The only tryptophan of the addiction module toxin RelE from Caulobacter lies on a helix, among charged and hydrophobic neighbours, and marks the site approached by the antibody Fv considered here. All structures and binding outcomes below come from computation, with nothing measured by experiment.

Target sequence: MYRVVVTSAAMADVDYLEDWLLARGAHYALDLSDTLGAAVDRLFDHPQRAPMSRDGRYRELYVTFHSNQYVIQYRVRGDRVTIARIRHSLERR

Starting binder: VH: QVQLQESGPGLVKPSQTLSLTCSFSGFLFGQDRTILGWIRQPSGKGLEWLAHIAWDDFKLYNPSLKSRLTISKDTSKNQVSLKITSVTAADTAVYFCARASERVGAFDSWGQGTLVTVSS VL: DIQMTQSTSSLSASVGDRVTITCRASQSVEKYLNWYQQKPGKAVKLLIYWVSKLQSGVPSRFSGSGSGTDYTLTISSLQQEDFATYFCQQYYIMPRTFGQGTKLEIK

Binder residues carry H: for the heavy chain or L: for the light chain, and residues without a prefix belong to the target. Numbering runs sequentially along each chain. Each candidate is built on, and compared with, the best design so far, called the incumbent.

## Candidate 1

True or false: H:R33W would boost the binder's affinity for the target.

Prediction: False; affinity goes down. In CDR-H1, H:Arg33 lies against Tyr16 and Asp19 and forms a salt bridge with the latter. The tryptophan variant cannot be placed reliably. Its ring offers packing surface but no charge, so losing the ion pair is a plausible cause.

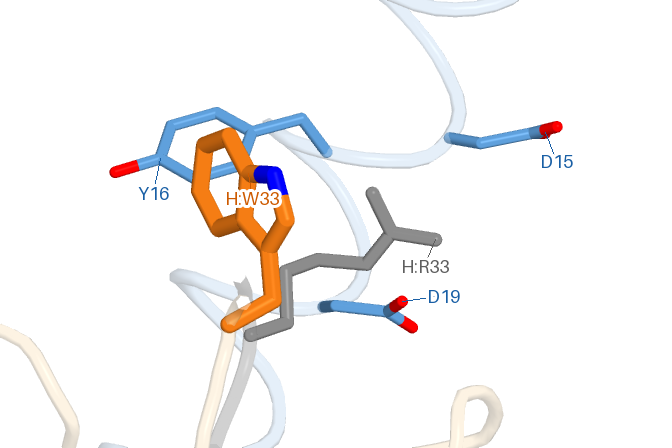
H:R33W near Asp15, Tyr16 and Asp19, laid onto the incumbent's pose, with the old side chain gray, the new one orange and target residues blue. Here and below, any dashes link polar atoms that lie close in one sampled model; only those that persist from model to model count as bonds in the text.

## Candidate 2

Pick the word for the H:W55K variant's binding: stronger or weaker?

Prediction: Weaker. H:Trp55 of CDR-H2 rests on Tyr16, Trp20 and Ala23 and hydrogen-bonds to Tyr16. With lysine, no dependable pose emerges. A slender, charged chain probably covers this largely aromatic patch less well than a broad ring.

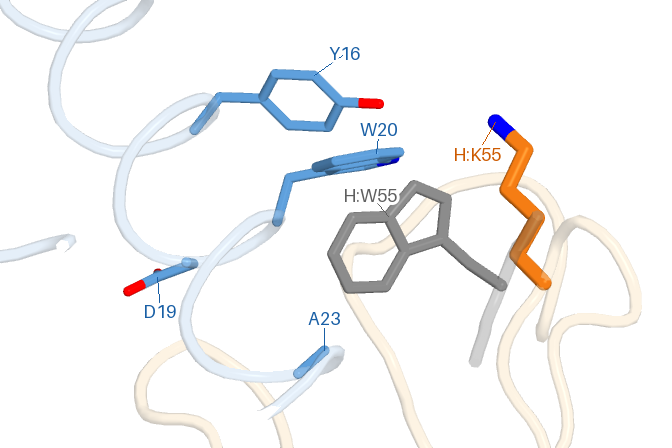
H:W55K with Tyr16, Asp19, Trp20 and Ala23.

## Candidate 3

What happens to binding when the binder carries H:R103Q/L:Y32I?

Prediction: Binding probably deteriorates. H:Arg103 in CDR-H3 forms a salt bridge with Asp19, while L:Tyr32 in CDR-L1 leans on Leu22 and Leu30. The substitutions remove a charge and a ring, and leave the pose uncertain. Either loss could be responsible.

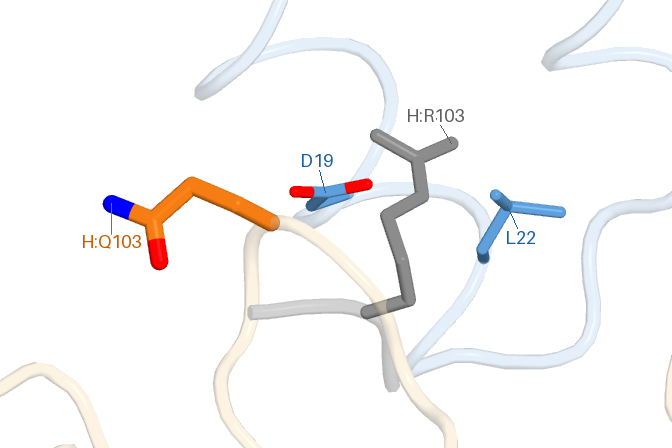
H:R103Q with Asp19 and Leu22, laid onto the incumbent's pose.

## Candidate 4

If you tried H:A100I, what outcome for binding would you anticipate?

Prediction: A large improvement. H:Ala100 in CDR-H3 makes no steady target contact, whereas isoleucine reaches Leu22, plausibly filling a hydrophobic gap. The pose also shifts: H:Ile35 gains contact with Leu22, H:Leu60 with Arg24 and H:Glu102 with Asp19. The hydrogen bonds from H:Trp55 to Tyr16 and from H:Asp56 to Trp20 disappear, and L:Glu30 leaves Leu30. The new packing appears to outweigh these losses, and this candidate becomes the incumbent.

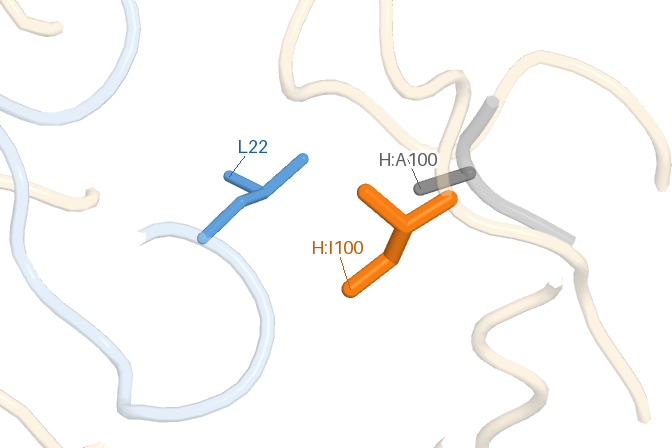
H:A100I beside Leu22, with the earlier binder laid onto the new pose.

## Candidate 5

Weaker or stronger: the binder with H:I35F/H:D56I?

Prediction: Much weaker. H:Ile35 in CDR-H1 sits against Leu22 and Ala23, and H:Asp56 in CDR-H2 forms a salt bridge with Arg24. The variant has no trustworthy pose. Phenylalanine may crowd the helix, and isoleucine cannot pair with arginine, but the two effects cannot be separated.

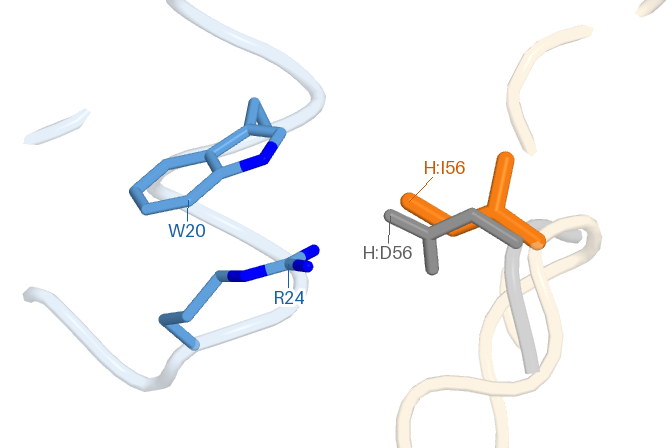
H:D56I with Trp20 and Arg24, laid onto the incumbent's pose.

## Candidate 6

Is the L:Y32R variant expected to bind the target more strongly?

Prediction: No, it appears to bind far more weakly. In the incumbent's shifted pose, L:Tyr32 packs against His27 and hydrogen-bonds to Asp31. Arginine could in principle pair with that aspartate, yet no convincing pose results. This suggests that the ring's fit matters more than an added positive charge.

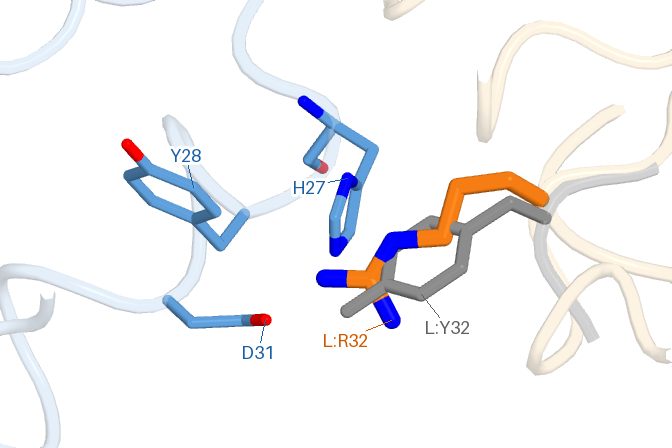
L:Y32R with His27, Tyr28 and Asp31, laid onto the incumbent's pose.

## Candidate 7

True or false: L:R96V would raise affinity for the target.

Prediction: False; affinity falls sharply. L:Arg96 in CDR-L3 only grazes Leu22. Valine makes no lasting target contact, and H:Leu60 loses its packing against Arg24. These small changes do not readily explain so large a drop; the arginine may help support neighbouring loops.

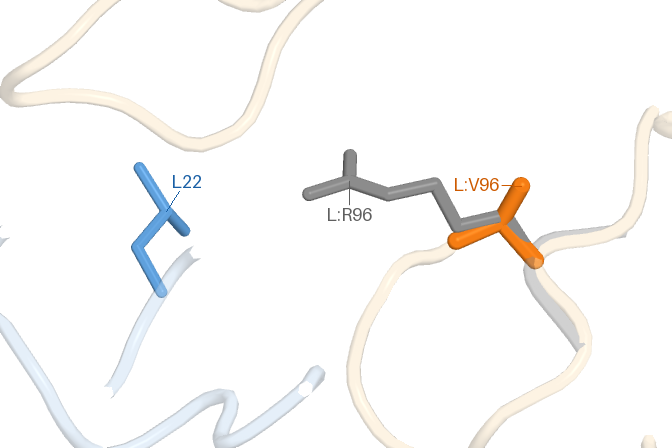
L:R96V with Leu22.

## Candidate 8

Which word fits the binding of H:S101I/L:M94E: stronger or weaker?

Prediction: Weaker, by a wide margin. H:Ser101 in CDR-H3 just brushes Leu22, and L:Met94 in CDR-L3 lies over Gly25. The variant's placement is unresolved. Glycine offers glutamate no countercharge, and isoleucine may crowd the heavy-chain loop, though neither substitution can be singled out.

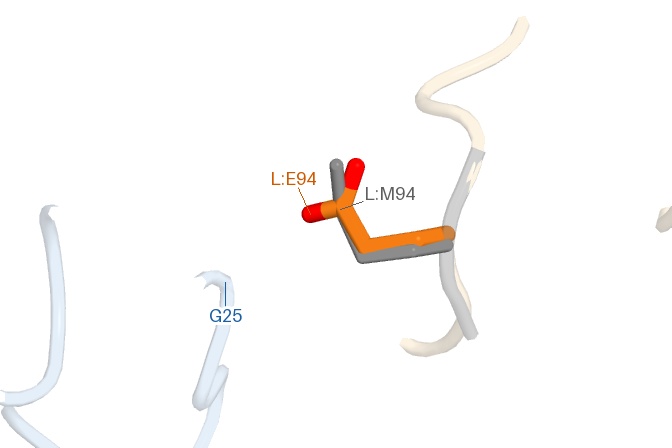
L:M94E with Gly25.

## Candidate 9

What happens to binding with H:S101W?

Prediction: It probably deteriorates. Serine's faint contact with Leu22 goes, and tryptophan finds no steady partner on the target, although H:Arg103 gains packing against Asp15. The added bulk seems to bring no useful contact of its own.

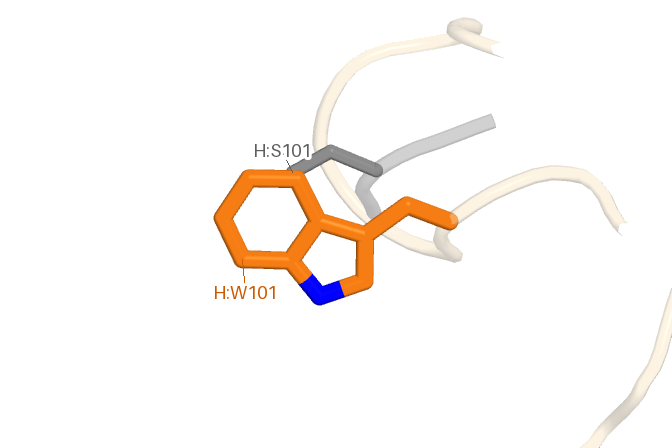
H:S101W, with no target residue close enough to be drawn.

## Candidate 10

What outcome for binding would you anticipate from H:E102V?

Prediction: Essentially no change. H:Glu102 in CDR-H3 packs against Asp19; valine keeps that contact and adds Ala23. H:Asp56 regains its hydrogen bond to Trp20, while H:Arg103 meets Leu22 and hydrogen-bonds to the Asp15 backbone. In exchange, H:Ile35 leaves Leu22, H:Leu60 leaves Arg24, and H:His52 loses its hydrogen bond to the Ala23 backbone. Gains and losses apparently cancel, and the incumbent stays.

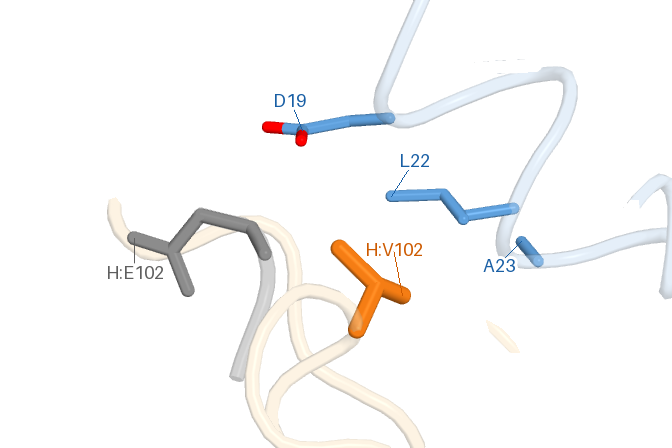
H:E102V with Asp19, Leu22 and Ala23.

## Candidate 11

Weaker or stronger: the binder with H:V104N/L:I93D?

Prediction: Stronger. In CDR-H3, H:Asn104 skims Leu30 just as valine does, and in CDR-L3 neither L:Ile93 nor L:Asp93 steadily touches the target. The differences lie elsewhere: L:Lys31 gains a salt bridge with Asp31, while H:Arg103 loses one with Asp15. The benefit may therefore be indirect, and cannot be assigned to either substitution alone. Both pass into the new incumbent, alongside H:A100I.

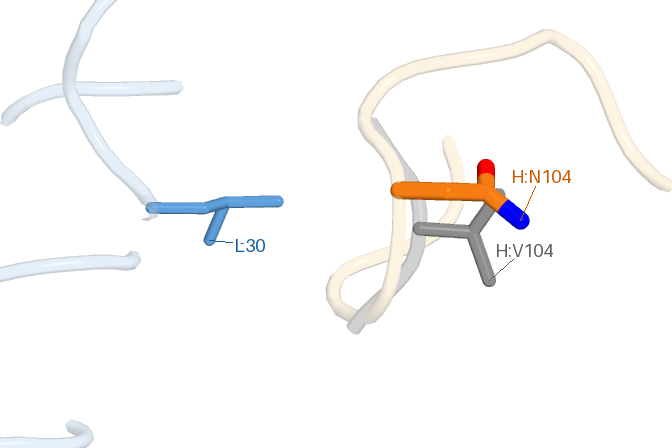
H:V104N with Leu30.

## Candidate 12

Is the H:N104S variant expected to bind more strongly?

Prediction: No, it appears comparable. Serine, like asparagine, makes only glancing contact with Leu30, suggesting that either small polar side chain serves at this edge of the interface. The incumbent keeps asparagine.

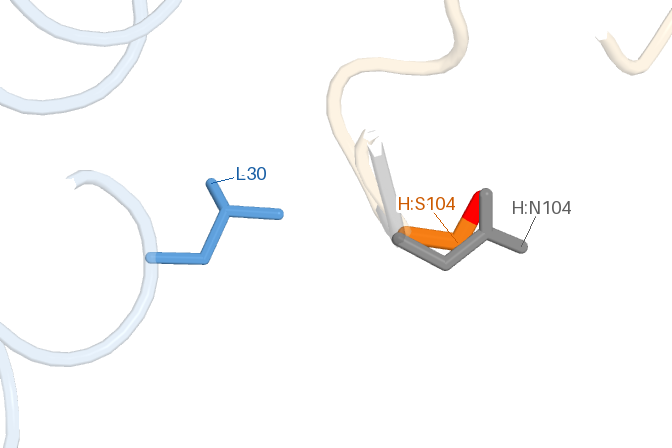
H:N104S with Leu30.

## Candidate 13

True or false: H:R33S/L:Y32E would boost affinity.

Prediction: False; affinity drops steeply. Serine cannot reproduce the salt bridge from H:Arg33 to Asp19 and is probably too short to reach Tyr16. Glutamate removes the L:Tyr32 ring from His27 and could repel Asp31. No reliable pose is found. Each position also fares poorly when substituted alone, though with different residues, so both may contribute.

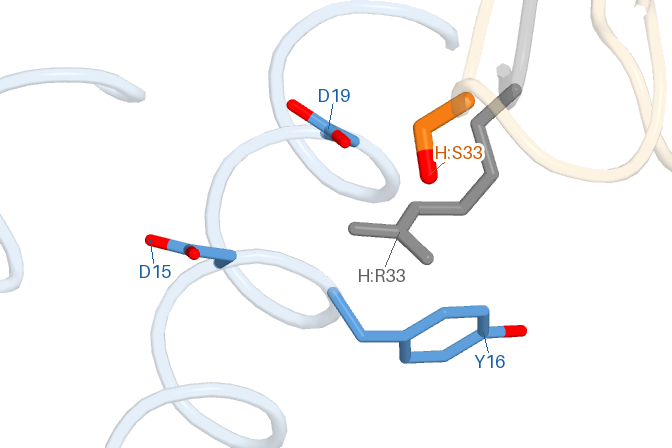
H:R33S with Asp15, Tyr16 and Asp19, laid onto the incumbent's pose.

## Candidate 14

Choose the word for the binding of H:I35N/H:R103M: stronger or weaker?

Prediction: Far weaker. H:Ile35 nestles against Leu22 and Ala23, whereas H:Arg103 now scarcely reaches Leu30. The variant's pose is uncertain. A polar asparagine facing that hydrophobic patch is a plausible cause, but losing the arginine may matter too.

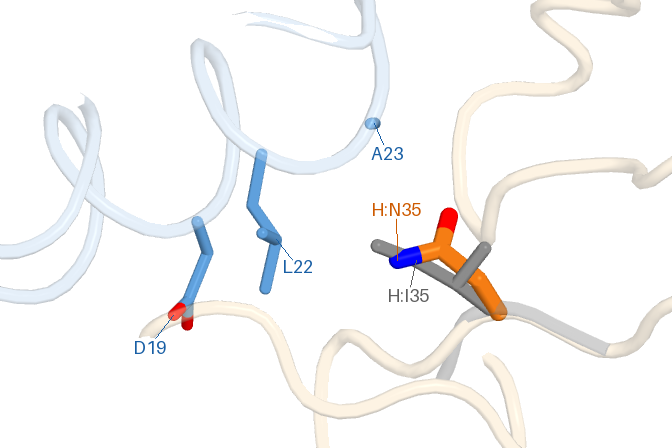
H:I35N with Asp19, Leu22 and Ala23, laid onto the incumbent's pose.

## Candidate 15

What happens to binding when the binder carries L:S52N?

Prediction: It probably stays level. Neither serine nor asparagine at this CDR-L2 position holds a contact with the target, which fits a neutral exchange. The incumbent is retained.

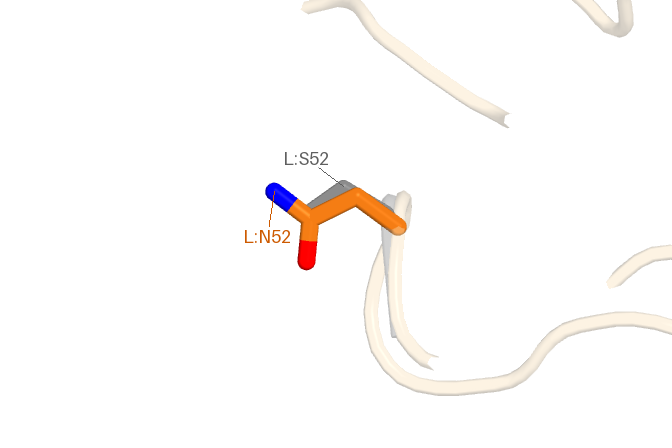
L:S52N, with no target residue near enough to be drawn.

## The resulting design

The best design is Candidate 11, carrying H:A100I/H:V104N/L:I93D. It is predicted to bind far better than the start, with moderate confidence in the modelled interface.

Final binder: VH: QVQLQESGPGLVKPSQTLSLTCSFSGFLFGQDRTILGWIRQPSGKGLEWLAHIAWDDFKLYNPSLKSRLTISKDTSKNQVSLKITSVTAADTAVYFCARISERNGAFDSWGQGTLVTVSS VL: DIQMTQSTSSLSASVGDRVTITCRASQSVEKYLNWYQQKPGKAVKLLIYWVSKLQSGVPSRFSGSGSGTDYTLTISSLQQEDFATYFCQQYYDMPRTFGQGTKLEIK

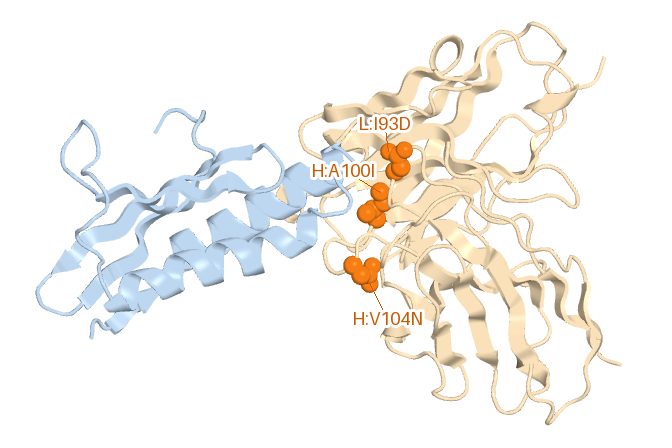
The whole final complex, with the target pale blue, the binder pale orange and side chains that differ from the start as orange spheres.

The predictions favor aliphatic packing against the target's helix, with H:Ile100 on Leu22 and H:Ile35 on Leu22 and Ala23. Around this patch, the preferred design matches charges: H:Arg33 with Asp19, H:Asp56 with Arg24 and L:Lys31 with Asp31. Aromatic rings are favored at H:Trp55, over Tyr16 and Trp20, and at L:Tyr32, beside His27 and Asp31. Other modelled contacts, not tested individually, include H:His52 with the Ala23 backbone, H:Phe58 with Arg24, L:Trp50 with Leu30, L:Tyr91 and L:Tyr92 with His27, and L:Met94 with Gly25.

The predictions tolerate the modest substitutions tried at H:Glu102, H:Asn104 and L:Ser52. They disfavor replacing H:Trp55 or L:Tyr32 with charged residues, removing the charge of H:Arg33, adding bulk at H:Ser101 and trading L:Arg96 for valine, however slight its contact looks. On the evidence of paired substitutions only, they also argue for leaving H:Ile35, H:Asp56, H:Arg103 and L:Met94 in place.